# Nanobody variants against a Pseudomonas QslA domain

The target is a LasR-specific antiactivator QslA domain-containing protein from Pseudomonas, and the sequence used here may be one domain of it. The site is a mostly helical surface rich in tryptophan, bordered by a loop near the N-terminus.

Target sequence: MADTPTPQQYYETLTGRCWLDDVREWRRLQAEAQAAADHYLACPDDFGTPERERLEREWRTINERAGAFWQRMWGNLDRQ

Starting nanobody (VHH): QVQLVESGGGLVQAGGSLRLSCAASGLTSSIYAMAWFRRAPGKEREFVAAIRWSDGGTYYADSVKGRFTISRDHAKNTVSLQMNSLRPEDTAVYYCAASGRDSEYFLKTEVFYQYWGQGTRVTVSA

The two are predicted to dock like this:
Amino acid sequence: MADTPTPQQYYETLTGRCWLDDVREWRRLQAEAQAAADHYLACPDDFGTPERERLEREWRTINERAGAFWQRMWGNLDRQ
Amino acid sequence: QVQLVESGGGLVQAGGSLRLSCAASGLTSSIYAMAWFRRAPGKEREFVAAIRWSDGGTYYADSVKGRFTISRDHAKNTVSLQMNSLRPEDTAVYYCAASGRDSEYFLKTEVFYQYWGQGTRVTVSA
């Protein structure tokens, strides 16, 4: 039985948003987050040094942006 | 905000075991599910396992069923992924993810997860 909707079908029914557009933007934000993580992981400096703290802050900033987008995708689901 | 930090990655021989941990900090009371995803070289990121806060239900990708176990520590801030019978195709960067929503239907869906760790590398040698 094919009674389980796809994630796209269910998402668009529940949220009224375009799945493909939202997935594209989410993937873009994740790519930025991965780039920041790569910079952080490649840093040779010890924990607590200015450069390591700067890279960690940059990584946190992109994650906050991604979280805000996530809230726009899912926050209307419950009509909070 | 929630921050996730993975640990436990490394190099292991095929047939071996490895345990990954993910520590959550910050507004952890907003977490309703946690999951592991992985990205192998040259492949798209894929779902591995999830655990749901409301009922403790666990969910697995078919490729890891019977070999991997996700569990939640009593501390509530940490989940673990026990990986047994490892194979070279399990080689990947493993990412911990957390969702601020409770939905059984979307637990395997990458975009359902709001918070992500930076990843921990697992290499399984032949």

All structures and binding outcomes here are computational predictions, and none has been measured. Numbering is sequential along each chain and follows no antibody scheme.

The starting binder relies mainly on CDR3. Its Tyr105 and Phe106 meet the target around Tyr10, its Val111 lies against Trp19, Val23, Trp26 and Met73, and its Arg101, Phe112 and Gln114 gather around Trp70 and Trp74. From the framework, Trp116 and Gln118 reach target Trp26 and Trp59, respectively. Each candidate makes one substitution in the incumbent, the best binder design so far, and is compared with it.

## Candidate 1: Ser103 to Leu

Changing Ser103 to Leu in CDR3 gives a candidate that ranks higher and becomes the incumbent. Serine has no stable contact with the target, whereas leucine rests against target Trp74. Elsewhere, binder Tyr105 picks up target Thr6, while binder Val111 loses its contact with Met73 and its backbone hydrogen bond to Trp70. Covering an indole ring with a nonpolar side chain plausibly outweighs those losses.

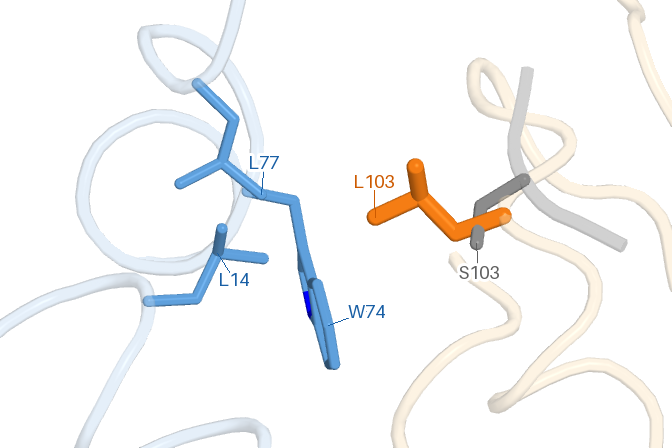
Ser103 to Leu, with the old side chain in gray, the new one in orange, and target Leu14, Trp74 and Leu77 in blue. The close-ups each come from a single predicted structure, whose polar contacts are dashed; a bond that most other predictions lack is treated as absent in the text.

## Candidate 2: Gly100 to Met

With Gly100 to Met in CDR3, the ranking is essentially unchanged, and the incumbent stays. Glycine only grazes target Trp70, and methionine lies against it more fully. An added hydrophobic contact is not automatically a gain, perhaps because ordering a flexible side chain has its own cost.

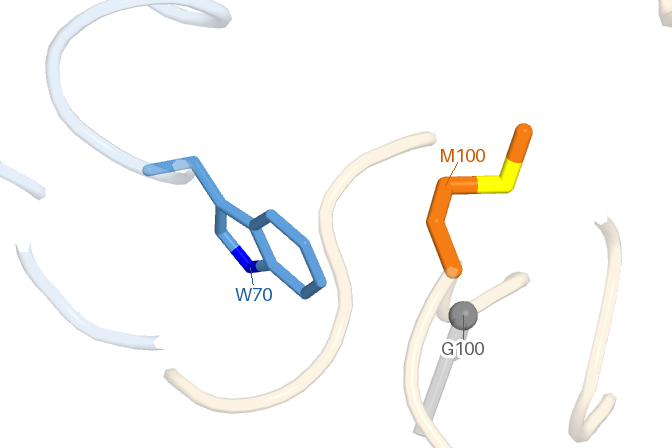
Gly100 to Met beside target Trp70.

## Candidate 3: Gln114 to Val

Gln114 to Val, late in CDR3, ranks lower and is dropped. Glutamine lies along target Trp70, and valine keeps that contact while adding Trp26. These contacts do not explain the decline, though a short, branched side chain may suit the position less well than a long, polar one.

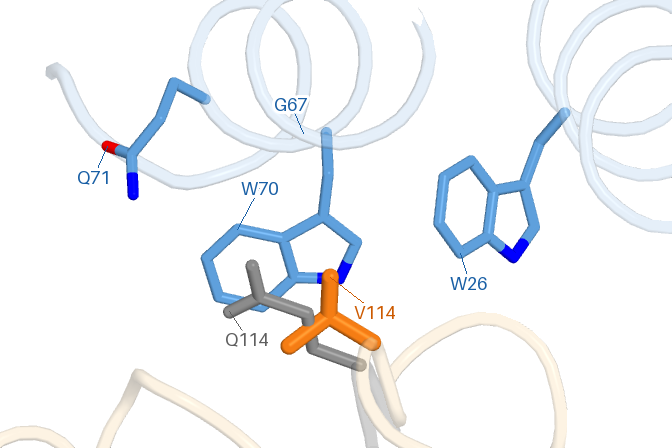
Gln114 to Val with target Trp26, Gly67, Trp70 and Gln71.

## Candidate 4: Tyr105 to Trp

The CDR3 substitution Tyr105 to Trp is expected to give a weaker binder, so tyrosine stays. Tyrosine contacts the target from Thr4 through Pro7, as well as Tyr10, and hydrogen bonds to the Pro5 backbone. Tryptophan keeps Thr4, Pro5 and Tyr10 but gives up the rest, including the hydrogen bond. The bulkier ring, lacking a hydroxyl, seems a poorer match for this loop.

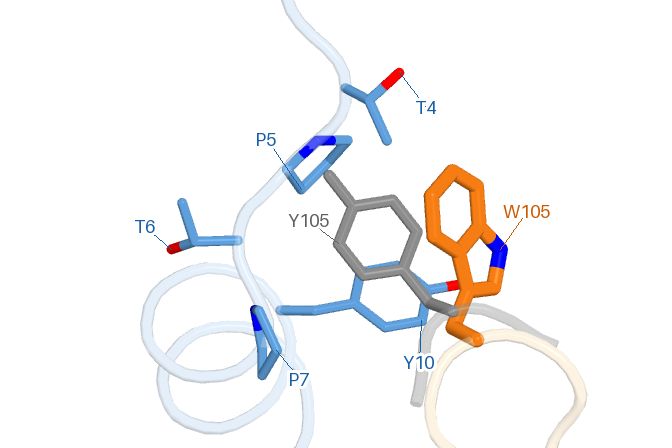
Tyr105 to Trp alongside target Thr4, Pro5, Thr6, Pro7 and Tyr10.

## Candidate 5: Tyr113 to Val

Tyr113 to Val in CDR3 ranks far lower and is discarded. The tyrosine makes only glancing contact with target Trp26, Gln30 and Trp70, yet with valine the binder cannot be placed reliably on the target. One possibility is that the ring supports the shape of CDR3.

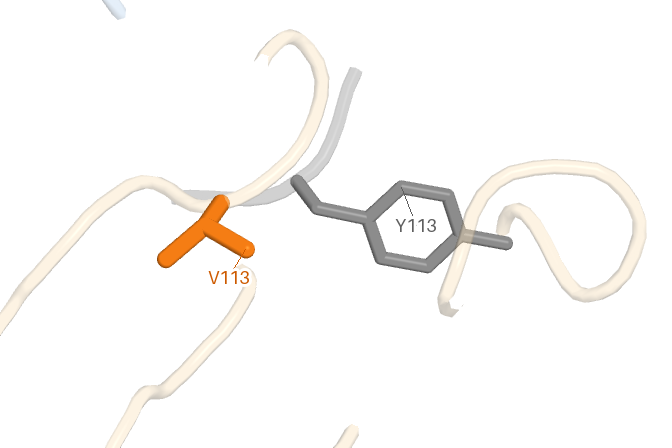
Tyr113 to Val, with no target residue near enough to be drawn.

## Candidate 6: Tyr113 to Ser

At the same position, Tyr113 to Ser is expected to make a much weaker binder, and the incumbent stands. Again the prediction settles on no dependable arrangement, so there are no new contacts to compare. A small side chain with a hydroxyl apparently cannot stand in for the whole phenol ring.

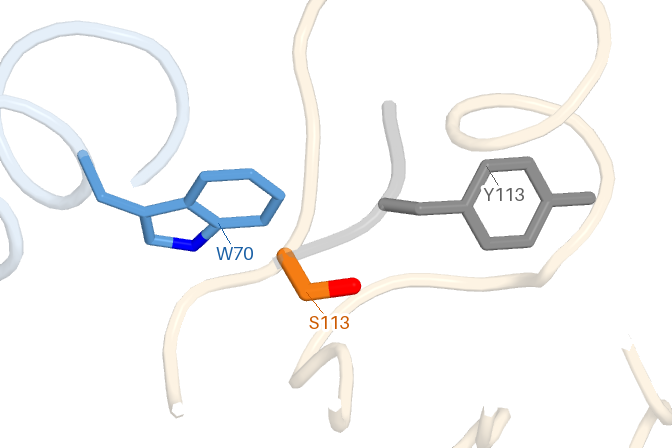
Tyr113 to Ser near target Trp70.

## Candidate 7: Tyr113 to Ile

The candidate carrying Tyr113 to Ile ranks lower and is not kept. Isoleucine brushes target Trp26 and Trp70, and the binder shifts. Its framework Arg39 gains contact with target Gln34 and a salt bridge to Asp38, and its Val93 meets Leu41. Meanwhile, binder Arg101 loses its hydrogen bond to the target's Trp74 backbone, and binder Tyr105 leaves Thr6 and Pro7. The framework gains seem insufficient to offset a disturbed CDR3.

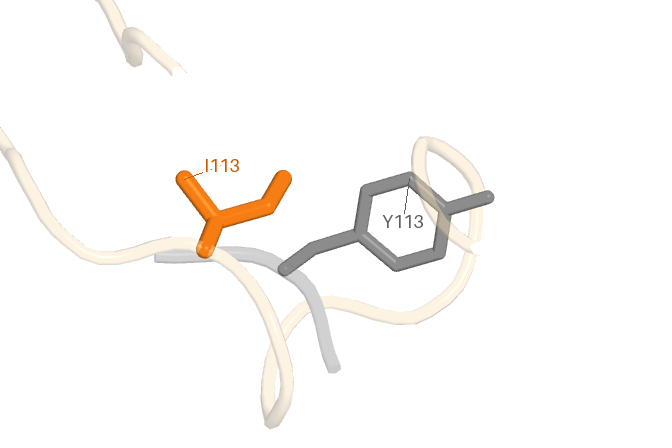
Tyr113 to Ile, with no target residue within drawing range.

## Candidate 8: Glu110 to Asn

A weaker binder is expected from Glu110 to Asn in CDR3, so glutamate remains. It forms a salt bridge with target Arg27, whereas the shorter, neutral asparagine only skims Trp26 and Gln30. Binder Tyr105 also loses target Thr6. Removing the charge pair is a likely contributor.

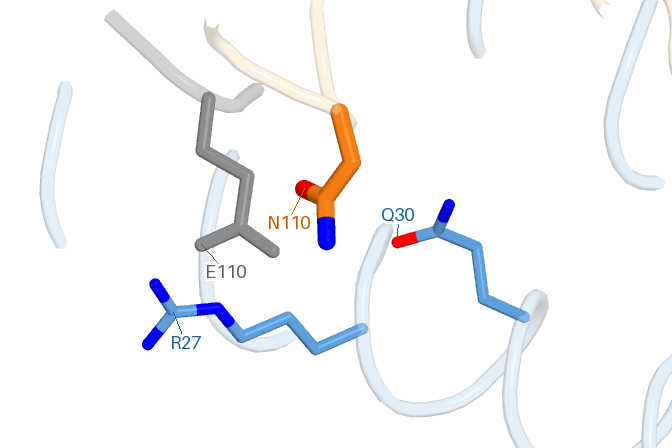
Glu110 to Asn with target Arg27 and Gln30.

## Candidate 9: Val111 to Glu

Val111 to Glu, at the next CDR3 position, ranks below the incumbent and is set aside. Glutamate keeps valine's contacts with target Trp19, Val23 and Trp26, forms a salt bridge with Arg27 and hydrogen bonds through its backbone to Trp74. However, binder Phe112 loses its backbone hydrogen bond to target Trp70. Stripping water from a carboxylate in this hydrophobic patch probably costs more than the salt bridge returns.

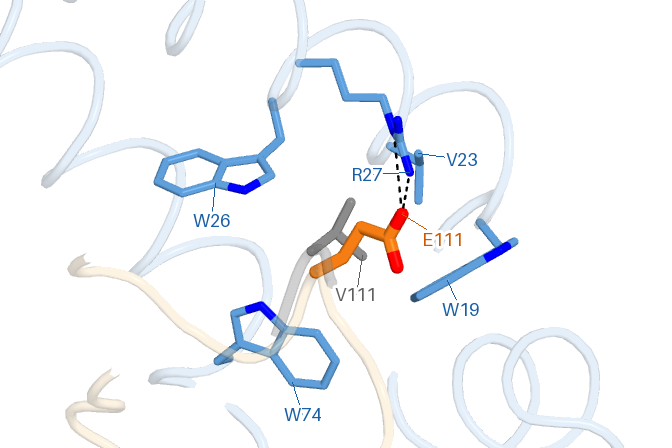
Val111 to Glu among target Trp19, Val23, Trp26, Arg27 and Trp74.

## Candidate 10: Phe112 to Leu

Phe112 to Leu in CDR3 is expected to give a stronger binder, and it joins Leu103 in the incumbent. Leucine keeps phenylalanine's contact with target Trp74, although the backbone hydrogen bond to Trp70 is absent in this model.

The binder also repositions. Its framework Arg39 now lies against target Gln34, hydrogen bonds to it and forms a salt bridge with Asp38. Binder Tyr105 loses its hydrogen bond to target Pro5 and its contacts with Thr6 and Pro7. The smaller side chain may let the nanobody seat more favorably, but Arg39 is unlikely to be the whole reason, since it also engages in the lower-ranked Tyr113 to Ile candidate.

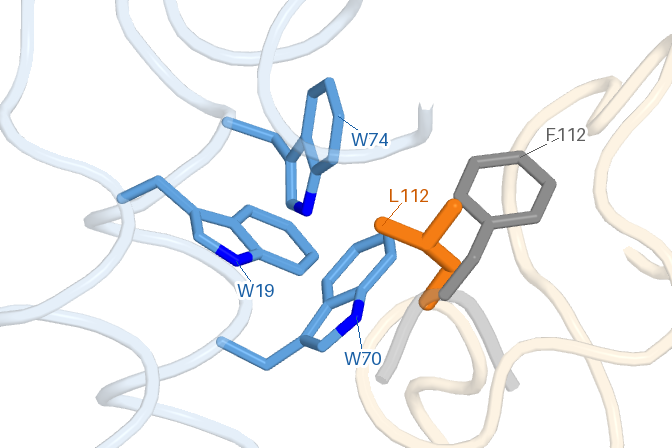
Phe112 to Leu with target Trp19, Trp70 and Trp74.

## Candidate 11: Glu110 to Leu

Glu110 to Leu ranks far below the new incumbent and is rejected. In the shifted arrangement, glutamate rests against target Trp26, while leucine finds no lasting contact. The decline comes despite new backbone hydrogen bonds from binder Asp102 to target Tyr10 and from binder Val111 to target Trp26, plus contact between binder Leu112 and target Trp19. Together with the asparagine result, this suggests that glutamate's charge or reach matters even without a visible salt bridge.

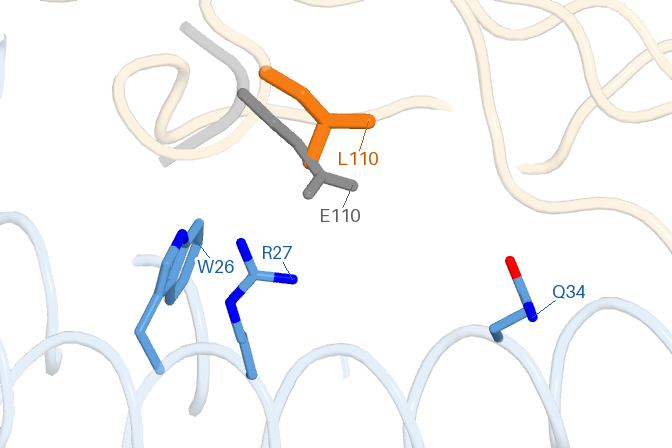
Glu110 to Leu near target Trp26, Arg27 and Gln34.

## Candidate 12: Leu112 to Tyr

With Leu112 to Tyr, the design is expected to be a much weaker binder, and leucine stays. Tyrosine keeps the contact with target Trp74 and restores the backbone hydrogen bond to Trp70. Binder Leu103 regains target Trp74, and binder Tyr105 recovers Pro7 and its hydrogen bond to Pro5 but loses Thr4. Binder Phe106 leaves target Pro5 and Thr6. The contacts partly resemble those seen with phenylalanine, hinting that an aromatic ring here favors the earlier seating, but they do not account for so large a drop.

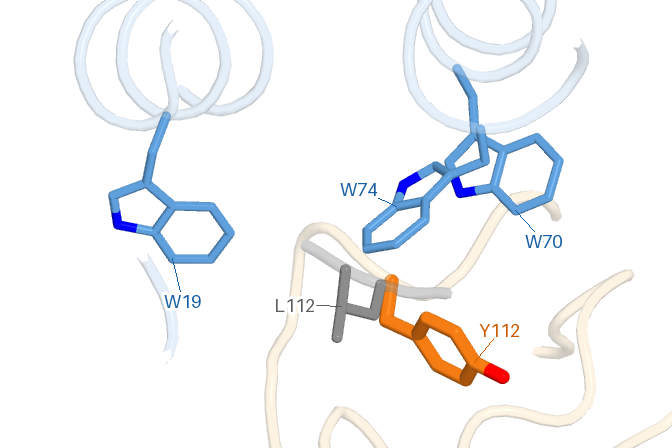
Leu112 to Tyr beside target Trp19, Trp70 and Trp74.

## Candidate 13: Phe106 to Tyr

Phe106 to Tyr in CDR3 ranks higher and is carried forward with Leu103 and Leu112. Phenylalanine contacts target Pro5, Thr6, Pro7 and Tyr10. Tyrosine lies against Thr4, Pro7 and Tyr10 and adds a hydrogen bond to the Pro5 backbone. Loops often leave backbone groups free to pair, and the new hydroxyl plausibly takes over the role that binder Tyr105 played earlier.

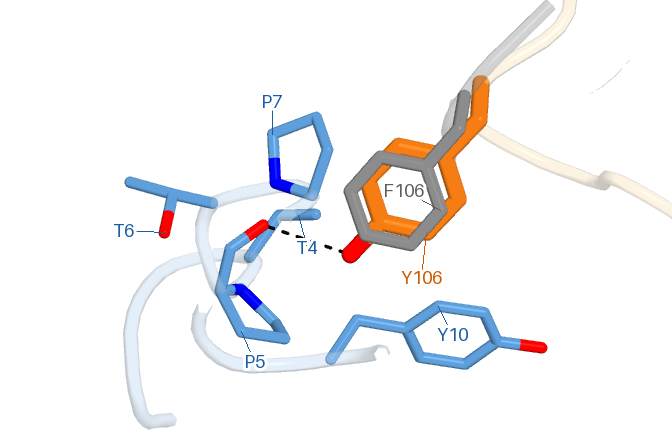
Phe106 to Tyr alongside target Thr4, Pro5, Thr6, Pro7 and Tyr10.

## Candidate 14: Arg101 to Ile

Arg101 to Ile, early in CDR3, ranks about level with the incumbent, which is retained. Both side chains lie against target Trp70 and Trp74, but isoleucine lacks arginine's hydrogen bond to the Trp74 backbone and its salt bridge with Asp78. Nonpolar contact may be this position's main contribution, with the polar interactions largely offset by competition from water.

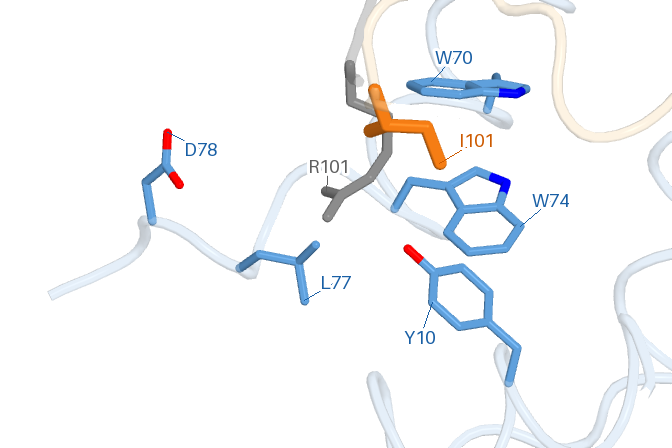
Arg101 to Ile with target Tyr10, Trp70, Trp74, Leu77 and Asp78.

## Candidate 15: Leu112 to Asn

Changing Leu112 to Asn lowers the ranking, so the incumbent holds. In its current model, leucine contacts target Trp74 and makes the backbone hydrogen bond to Trp70. Asparagine merely grazes Trp70. Binder Gln114 gains target Gly67, but binder Arg39 and Thr109 lose their packing against Gln34 and Pro7, respectively. Because the two side chains are similar in shape, the loss of hydrophobic character is the likely cause.

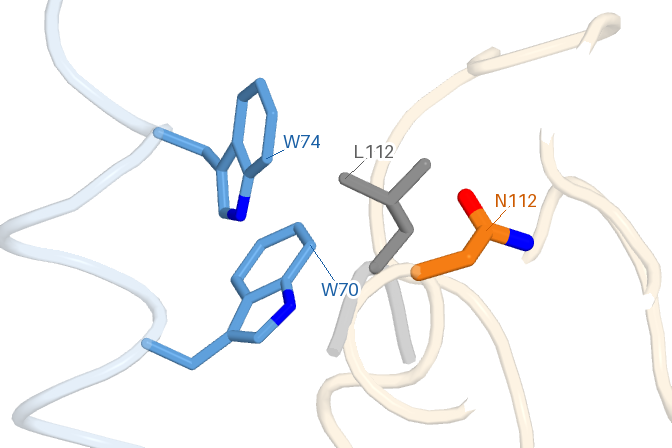
Leu112 to Asn near target Trp70 and Trp74.

## Candidate 16: Tyr113 to Met

Tyr113 to Met is expected to yield a far weaker binder and is not adopted. Both residues touch target Trp26 and Trp70 only lightly, and binder Thr109 loses target Pro7. So small a change in contacts leaves the result largely unexplained, though it again fits a structural role for the tyrosine ring.

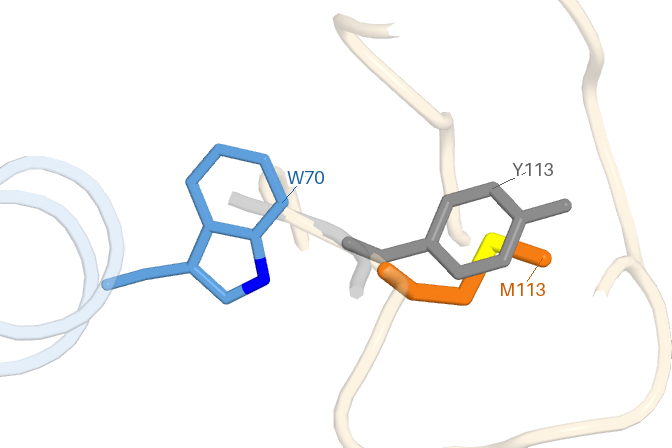
Tyr113 to Met beside target Trp70.

## Candidate 17: Gln114 to Asp

Gln114 to Asp ranks far lower, leaving the incumbent in place. Glutamine lies against target Trp70 and hydrogen bonds to Gln71, while aspartate keeps only the Trp70 contact. Binder Arg101 loses target Trp70. A new hydrogen bond from binder Gln3 to target Glu64 does not compensate, nor do contacts from binder Leu112 and Trp116 to target Trp19 and Gln30. Like valine, aspartate lacks glutamine's length and amide, and its charge beside an indole ring may add a further penalty.

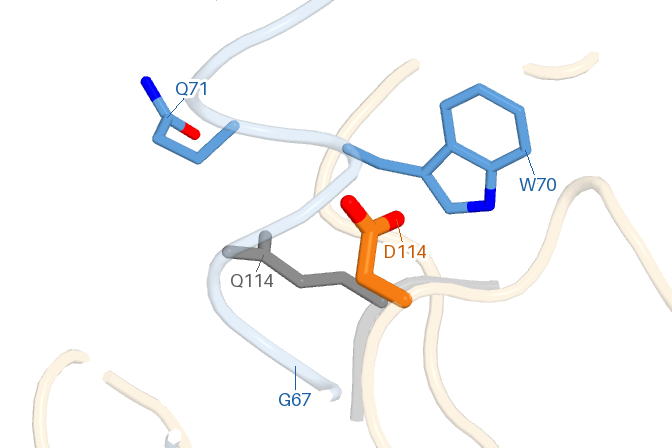
Gln114 to Asp with target Gly67, Trp70 and Gln71.

## The resulting design

The best design overall is candidate 13, which combines Ser103 to Leu, Phe112 to Leu and Phe106 to Tyr. It ranks far higher than the start, and its interface is predicted with confidence.

Final sequence: QVQLVESGGGLVQAGGSLRLSCAASGLTSSIYAMAWFRRAPGKEREFVAAIRWSDGGTYYADSVKGRFTISRDHAKNTVSLQMNSLRPEDTAVYYCAASGRDLEYYLKTEVLYQYWGQGTRVTVSA

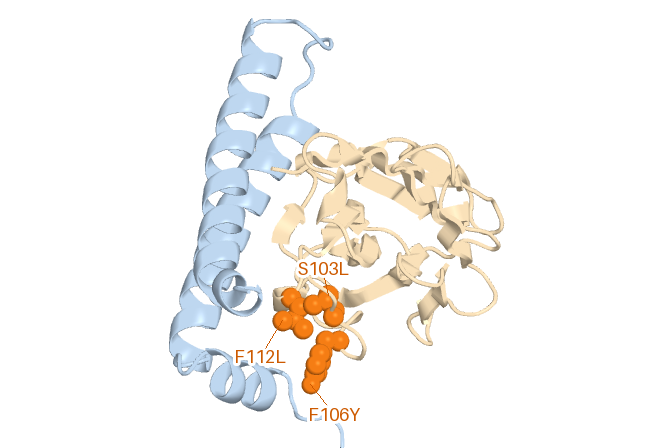
The whole final complex, with the target in pale blue, the binder in pale orange and the side chains that differ from the start as orange spheres.

## What this target wants from a binder

The predictions favor aliphatic side chains against the target's tryptophans. Binder Val111 covers target Trp19, Val23 and Trp26. At binder position 112, beside target Trp74, leucine outranks phenylalanine, tyrosine and asparagine. Leucine is also favored over serine at 103, although its Trp74 contact does not persist in the final model. At 101, arginine and isoleucine cover target Trp70 and Trp74 to similar effect.

Around this core, the models favor well-placed polar groups on the binder: Tyr106 for the target's Pro5 backbone, Gln114 for target Gln71, and Glu110 near target Trp26 and Arg27. The binder's framework extends the interface, with Arg39 and Arg45 meeting the target's Gln30 to Asp38 stretch, and Val93, Trp116 and Gln118 meeting Leu41, Trp26 and Trp59, respectively. No substitution tests these framework positions.

The predictions argue against a negative charge at binder position 111, an aromatic or polar residue at 112, tryptophan at 105, and shorter replacements for Glu110 or Gln114. They also favor keeping Tyr113, where every replacement tried ranks lower even though the tyrosine hardly meets the target.